# Nanobody substitutions against a DUF1987 domain-containing protein

The target is a DUF1987 domain-containing protein from a Bacteroidota bacterium.

Target sequence: MEKAIYFDATEDTPKVVLDKEKMKFEISGRSLPEDAEKFYETALNWMRNYANEPSSFTDFNINLEYFNSGSVKQVLKILITLEKVVKNGGKVSITWFYNQDDELMEIKGQEIKSILKIPFHLKIIE

Starting nanobody, numbered sequentially along the chain: QVQLQESGGGLVQPGGSLRLSCAASGTTIKGIVYGWYRQAPGKERELVASILSDGIEFYAESVEGRFTISRDNVKNTLYLQMNSLKPEDTAMYYCRDFSSGSWGQGTQVTVSS

This is the structural model for those sequences.
Amino acid sequence: MEKAIYFDATEDTPKVVLDKEKMKFEISGRSLPEDAEKFYETALNWMRNYANEPSSFTDFNINLEYFNSGSVKQVLKILITLEKVVKNGGKVSITWFYNQDDELMEIKGQEIKSILKIPFHLKIIE
Amino acid sequence: QVQLQESGGGLVQPGGSLRLSCAASGTTIKGIVYGWYRQAPGKERELVASILSDGIEFYAESVEGRFTISRDNVKNTLYLQMNSLKPEDTAMYYCRDFSSGSWGQGTQVTVSS
């Protein structure tokens, strides 16, 4: 049983919630860490372990105002672990939130959606 | 009409290197998401590496640090540099254009001692 992750948001790093018991999976805020690999390492390892014995349903929410290129890579690594959740019999859904006038965030969501083979929904925040 | 032609596969010993090419026609490779997939006998086709429209590179965990995806916009060609090859890298390798959903016909890579 993995201990849940609760990272508070800062000005430059997102809120991260990974909680199997409460069925909460969220990355939200601003993701501009100087070392994205180090910042996301705990979350990525948690997701890798979670995918071995997943819940029946995983609803993962991404609500980022900004993220740098290093964060894009790490977030994609995290989301790809959900393909193993499906392989192990769990159902998954990813919701990628973006502001209506944020063309760059929308484009990035579409690109990540095209790479993943799991349900991925882009949702506008009005 | 998008056409993708892979080349550069072959037989190589463990620890060796190969460079795969994917020549694209009927599209421009610049600014489009591209990827390399592989399929070993009896297995499903799996993503190996991808390159996003802005050049961000992504790699499967099994190949990270050993493989490098790149593109040459002048030659309209996608590359996969494969170093430190292992027997488990043996597969048919395919190029994919994510905009059109098109696949190449594949190039065989065999890593055998």

All structures and binding effects here are computer predictions, not measurements.

## 1. Nanobody positions 52, 54 and 58

This mutant has valine in place of Leu52, leucine in place of Asp54 and leucine in place of Phe58, all in CDR2. Computed binding goes down sharply, and no reliable binding mode emerges.

In the starting design, Leu52 grazes the target's Val72, Lys108, Glu111 and Ile115, Asp54 forms a salt bridge with its Lys108, and Phe58 rests against its Leu76, Lys77 and Ile80. The substitutions remove a charge and shrink two hydrophobic side chains, and any of that could be responsible.

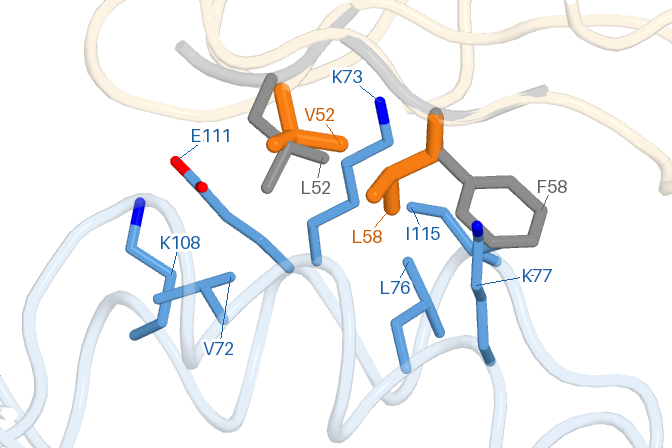
Leucine at 58 and valine at 52, laid onto the earlier pose near target Val72, Leu76, Lys77 and Ile115, with old side chains gray, new ones orange and target residues blue. Throughout, dashed lines are the polar contacts of just the one model drawn; the description keeps to bonds found in a majority of the models.

## 2. Nanobody positions 50, 53 and 58

Glutamate in place of Ser50, asparagine in place of Ser53 and tyrosine in place of Phe58 are together predicted to weaken binding greatly.

The complex becomes too uncertain to read new contacts from. Originally, Ser50 brushes the target's Ile115 and Ser53 donates a hydrogen bond to its Glu111. Glutamate may put a charge beside a hydrophobic surface, and asparagine may spoil the hydrogen bond's geometry.

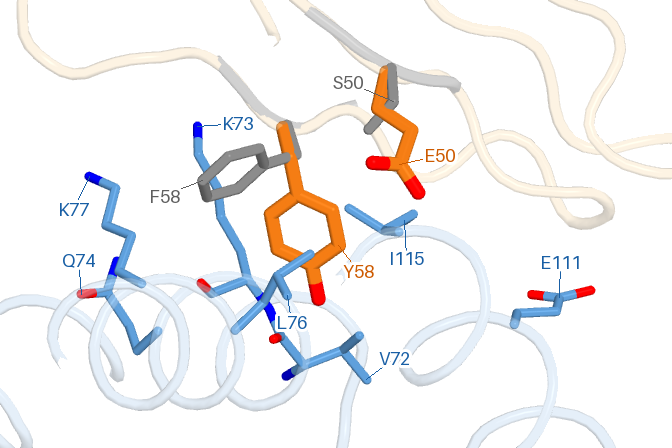
Tyrosine at 58 and glutamate at 50, laid onto the earlier pose near target Leu76, Lys77, Glu111 and Ile115.

## 3. Nanobody position 58

With only tyrosine in place of Phe58, computed binding is essentially unchanged, so the starting design stays.

Both rings lie against the target's Leu76, Lys77 and Ile80, and the added hydroxyl finds no evident partner. Since tyrosine is tolerated alone, the previous mutant's loss probably involves position 50 or 53.

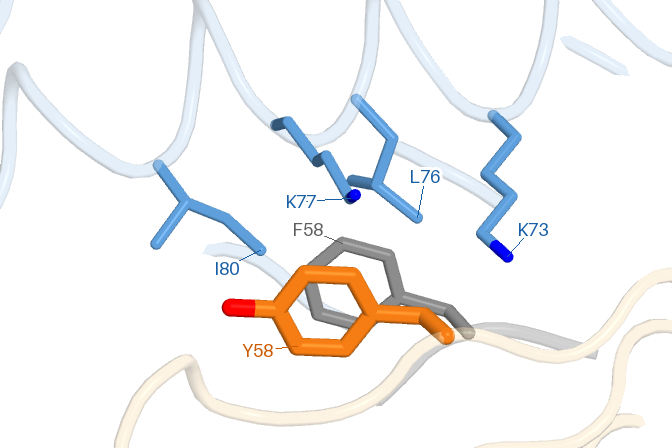
Tyrosine in place of Phe58, with target Lys73, Leu76, Lys77 and Ile80.

## 4. Nanobody position 99

Lysine in place of Ser99 is predicted to leave binding about where it is, and is not kept.

Neither side chain at this CDR3 position makes lasting contact with the target, which would explain why the extra length and charge matter so little.

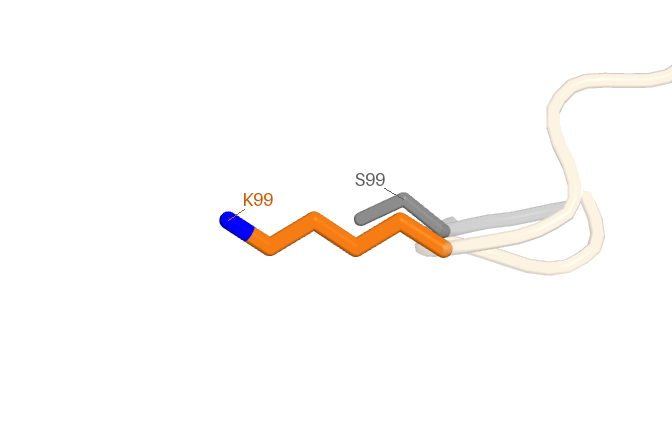
Lysine in place of Ser99, with no target residue near enough to show.

## 5. Nanobody position 52

Arginine in place of Leu52 is computed to be strongly unfavorable.

The nanobody settles into a different pose. Whereas leucine lightly touches the target's Val72, Lys108, Glu111 and Ile115, arginine lies against its Ile80, forms a salt bridge with Glu83 and hydrogen-bonds to the Ile115 backbone. These contacts look attractive, but they belong to a poorer arrangement overall. The original site probably cannot accommodate a long, charged side chain.

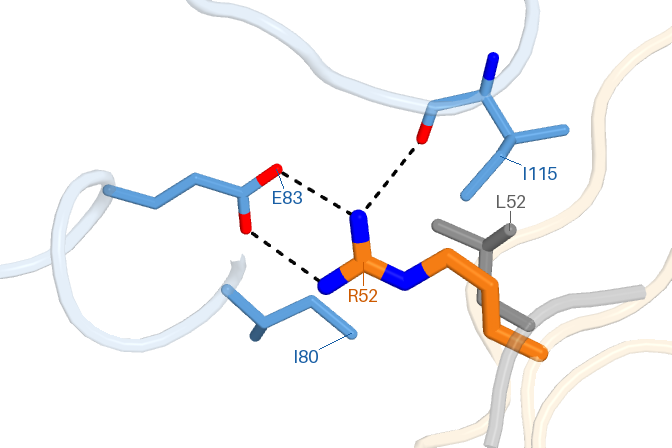
Arginine in place of Leu52, with the old binder laid onto the new pose near target Ile80, Glu83 and Ile115.

## 6. Nanobody positions 52, 54 and 98

Here the mutant carries tyrosine in place of Leu52, glutamate in place of Asp54 and serine in place of Phe98. The combination is predicted to diminish binding severely, leaving no dependable pose.

Tyrosine may crowd the space leucine occupies. Glutamate keeps the charge that pairs with the target's Lys108 but reaches farther, with the like-charged target Glu111 nearby. Serine gives up the ring that sits against the target's Ser114 and Ile115. These effects cannot be separated.

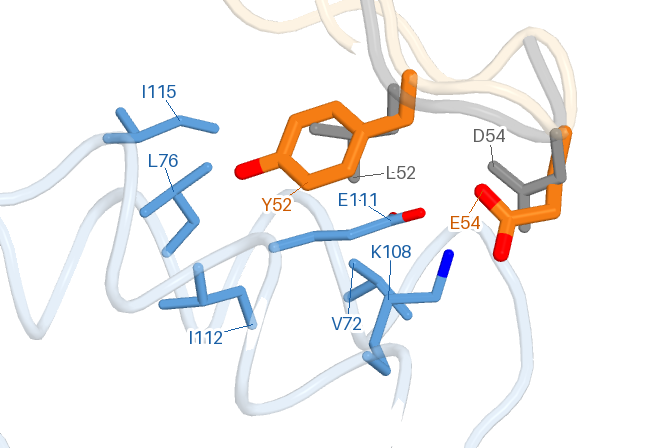
Tyrosine at 52 and glutamate at 54, laid onto the earlier pose near target Val72, Lys108, Glu111 and Ile115.

## 7. Nanobody position 54

Computed binding drops steeply with glutamine in place of Asp54, and this substitution alone leaves the nanobody without a convincing placement.

Glutamine is polar but neutral, so it cannot preserve the salt bridge to the target's Lys108. Any relief of repulsion from the target's Glu111 apparently falls far short of compensating. Aspartate's charge, perhaps together with its short reach, seems to anchor this loop.

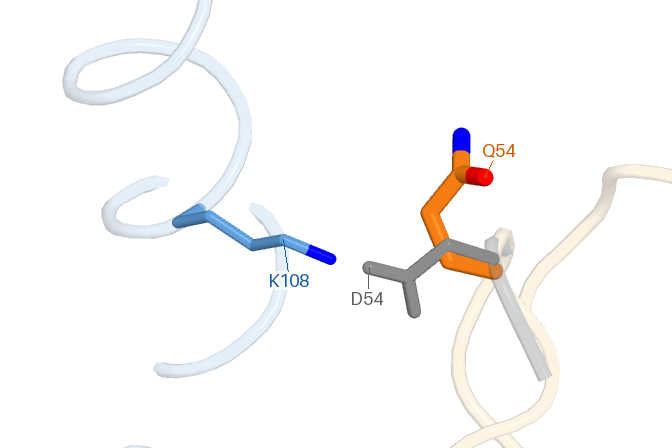
Glutamine in place of Asp54, with target Lys108.

## 8. Nanobody positions 58, 98 and 99

Tyrosine in place of Phe58, glutamine in place of Phe98 and lysine in place of Ser99 are predicted to strengthen binding. This mutant becomes the best design so far, and all three carry forward.

Tyr58 keeps its hold on the target's Leu76, Lys77 and Ile80, and Lys99 stays clear of the target. Gln98 only skims the target's Ser114 and Ile115, where phenylalanine sat firmly. The other two substitutions are neutral alone, which points toward glutamine or a combined effect, but the contacts do not explain the gain.

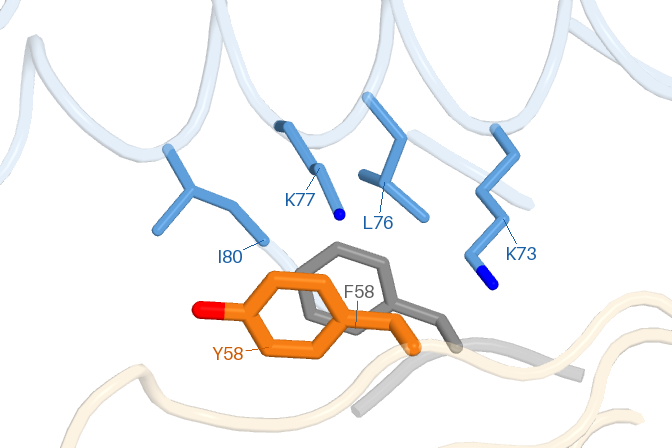
Tyrosine in place of Phe58, with target Lys73, Leu76, Lys77 and Ile80.

## 9. Nanobody position 50

With threonine in place of Ser50, computed binding goes up, and the substitution joins the best design so far.

Both residues make only light contact with the target's Ile115. Threonine keeps the hydroxyl and adds a methyl group, which may suit that hydrophobic neighbor or steady the nanobody's strand. The contacts themselves show no clear difference.

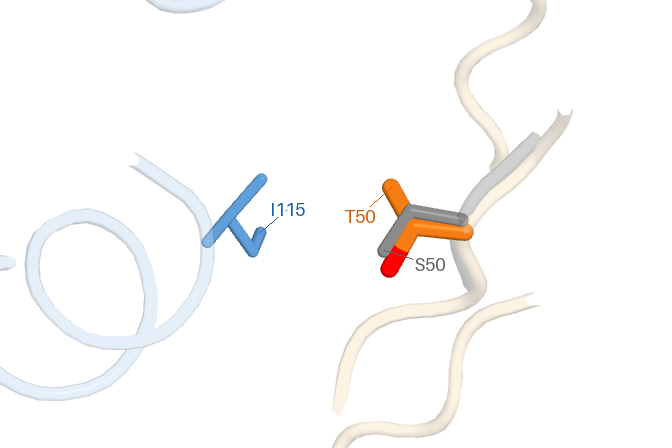
Threonine in place of Ser50, with target Ile115.

## 10. Nanobody position 32

Lysine in place of Ile32 has no appreciable effect on predicted binding and is set aside.

This CDR1 position has no steady target contact with either residue. Elsewhere, a backbone hydrogen bond between the nanobody's Arg45 and the target's Lys117 disappears, apparently at little cost.

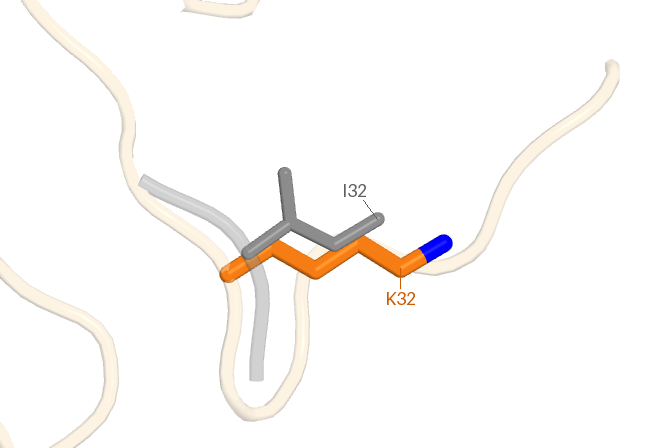
Lysine in place of Ile32, with no target residue near enough to show.

## 11. Nanobody position 30

Serine in place of Lys30 is computed to be roughly neutral, so the best design so far stands.

Neither residue at this CDR1 position engages the target consistently, so removing the positive charge breaks no lasting interaction.

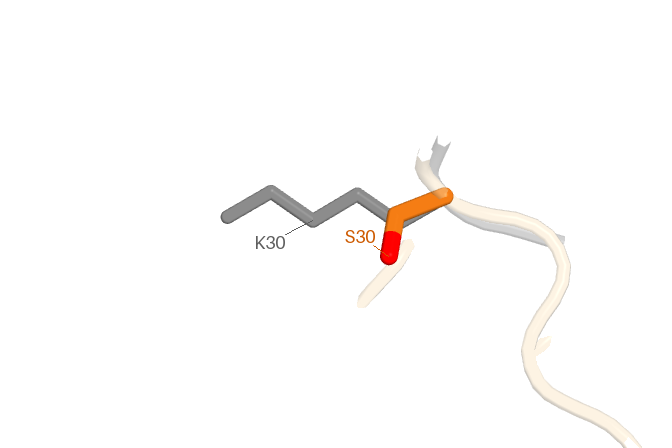
Serine in place of Lys30, with no target residue near enough to show.

## 12. Nanobody positions 33, 52, 57 and 58

This mutant combines isoleucine in place of Val33, isoleucine in place of Leu52, threonine in place of Glu57 and arginine in place of Tyr58. It is predicted to weaken binding substantially.

The pose shifts. Arg58 leaves the target's Leu76 and Lys77, keeps Ile80, and reaches Glu83 for a salt bridge. It also contacts the target's Ile115, hydrogen-bonding to its backbone, and approaches the like-charged Lys117. Ile33 keeps target Glu111 but trades Ile115 for Ser114, Ile52 presses against Glu111 and Ile115, and Thr57 loses glutamate's faint contact with Lys73.

The nanobody's Ser53 and Gln98 gain contacts, but its Glu64 loses a salt bridge to target Lys77, its Ile56 leaves target Ser69, and its Arg45 releases target Lys117. As in mutant 5, an arginine pairing with Glu83 accompanies a displaced, poorer pose, though here it cannot take sole blame.

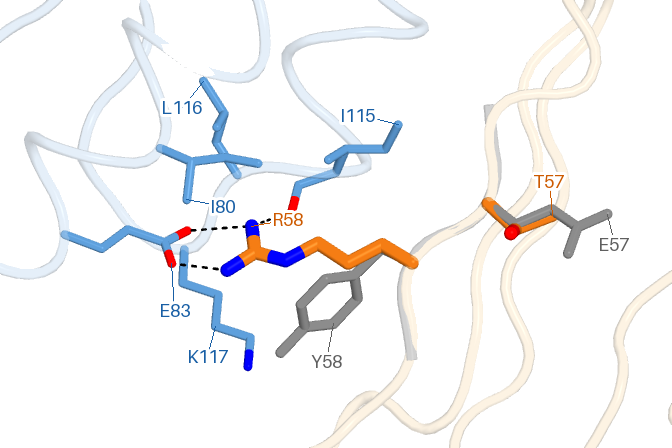
Arginine at 58 and threonine at 57, with the old binder laid onto the new pose near target Ile80, Glu83, Ile115 and Lys117.

## 13. Nanobody positions 30, 32, 34 and 57

Serine in place of Lys30, lysine in place of Ile32, leucine in place of Tyr34 and threonine in place of Glu57 are predicted to boost binding. All four enter the best design so far.

The three CDR1 positions have no steady target contact before or after, and Thr57 brushes the target's Lys73 as glutamate did. The gains appear elsewhere: the nanobody's Ser53 adds a backbone hydrogen bond to target Glu111, and its Gln98 settles against target Ser114 and Ile115. This suggests an indirect effect on how the loops sit. Positions 34 and 57 are not tested alone, so no single substitution earns the credit.

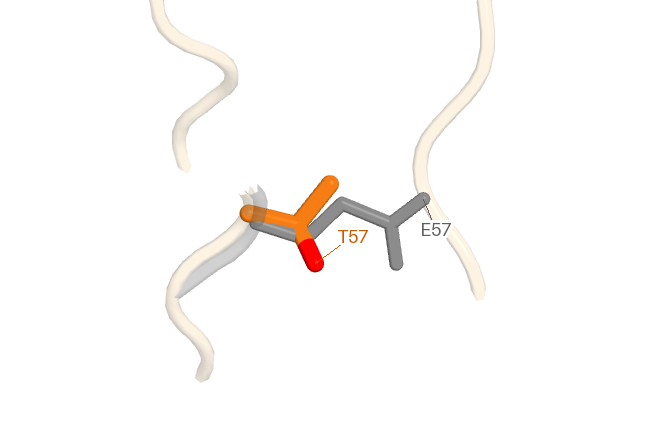
Threonine in place of Glu57, with no target residue near enough to show.

## 14. Nanobody positions 50, 52, 53 and 96

With valine in place of Thr50, alanine in place of Leu52, tyrosine in place of Ser53 and lysine in place of Arg96, computed binding falls heavily. No trustworthy complex is predicted.

In the best design so far, Thr50 sits against the target's Ile115, Ser53 hydrogen-bonds to its Glu111 through both side chain and backbone, and Arg96 hydrogen-bonds to its Ser114 backbone. A bulky tyrosine could disrupt the Glu111 bonds and alanine could leave a gap. Valine also drops a hydroxyl, and lysine lacks arginine's broad hydrogen-bonding group.

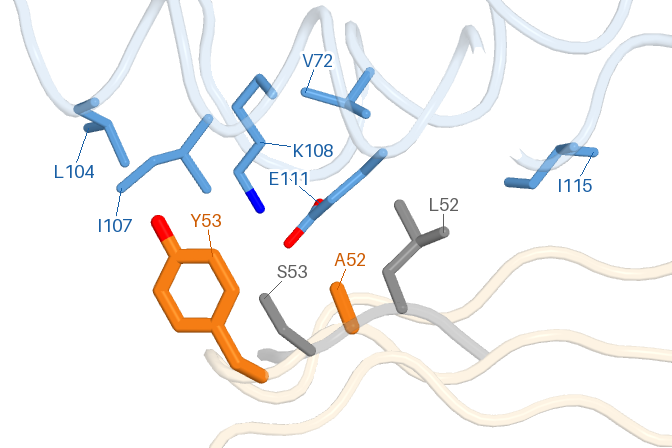
Tyrosine at 53 and alanine at 52, with target Val72, Lys108, Glu111 and Ile115.

## 15. Nanobody positions 33, 57, 58 and 96

Aspartate in place of Val33, asparagine in place of Thr57, tryptophan in place of Tyr58 and tyrosine in place of Arg96 are computed to be highly unfavorable together.

With the pose unresolved, explanations are tentative. Val33 lies against the target's Glu111 and Ile115, so aspartate would face both a like charge and a hydrophobic side chain. Tryptophan may be too large for Tyr58's site, and tyrosine may not reproduce Arg96's bond to the target backbone.

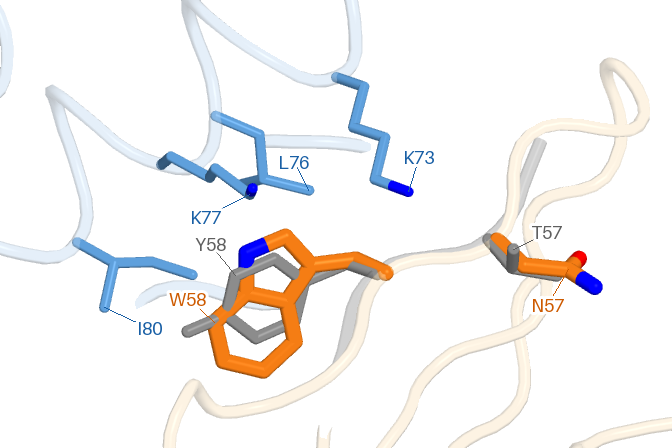
Tryptophan at 58 and asparagine at 57, laid onto the earlier pose near target Lys73, Leu76, Lys77 and Ile80.

## 16. Nanobody positions 33, 50, 53 and 58

Tyrosine in place of Val33, lysine in place of Thr50, arginine in place of Ser53 and phenylalanine in place of Tyr58 are predicted to diminish binding drastically, with no well-defined pose.

Phenylalanine already fits position 58 in the starting design, making it an unlikely cause. The other three put much larger side chains where small ones meet the target's Glu111 and Ile115, so crowding is plausible.

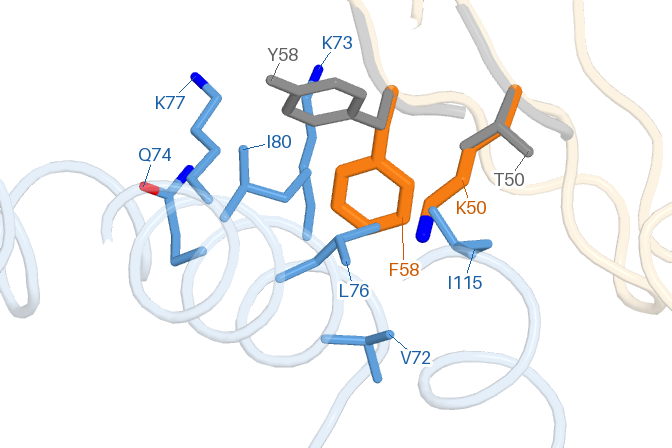
Phenylalanine at 58 and lysine at 50, laid onto the earlier pose near target Leu76, Lys77, Ile80 and Ile115.

## The resulting design and the target's preferences

Mutant 13 is the best overall, with a confidently modelled interface and much stronger predicted binding than the start. It carries Ser30, Lys32, Leu34, Thr50, Thr57, Tyr58, Gln98 and Lys99.

Its sequence: QVQLQESGGGLVQPGGSLRLSCAASGTTISGKVLGWYRQAPGKERELVATILSDGITYYAESVEGRFTISRDNVKNTLYLQMNSLKPEDTAMYYCRDQKSGSWGQGTQVTVSS

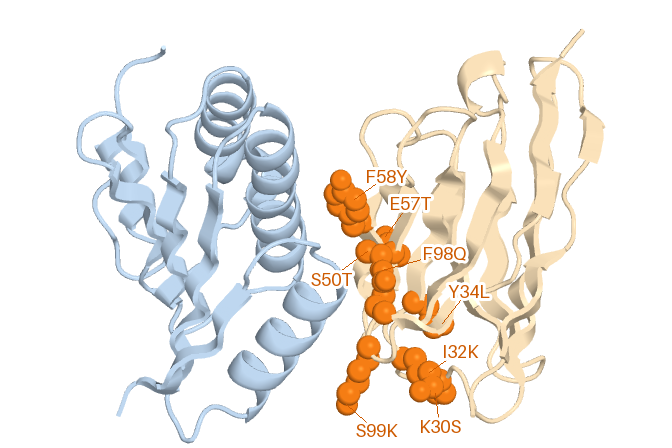
The final complex, with the target pale blue, the nanobody pale orange and side chains that differ from the start as orange spheres.

The predictions favor compact nanobody side chains around the target's helical Glu111 and Ile115: Val33 against both, Thr50 against Ile115 and Ser53 hydrogen-bonding to Glu111. They also favor keeping Asp54, paired with target Lys108, and Leu52, despite its light contacts. Every mutant altering either fares much worse, including the single substitutions.

Position 58 suits phenylalanine or tyrosine against the target's Leu76, Lys77 and Ile80, while the nanobody's Ile56 covers target Ser69 and Val72. In CDR3, Arg96 bonds to the target's Ser114 backbone and Gln98 rests on Ser114 and Ile115. Framework glutamates complement the target's positive charges, Glu61 with Arg48 and Glu64 with Lys73 and Lys77, although neither they nor Ile56 are varied here.

Nanobody positions 30, 32 and 99 appear tolerant. The predictions argue against neutralizing Asp54 and against arginines that reach target Glu83 from a displaced pose. More tentatively, since the evidence comes from combined substitutions, they disfavor bulky or charged residues at nanobody positions 33, 50 and 53.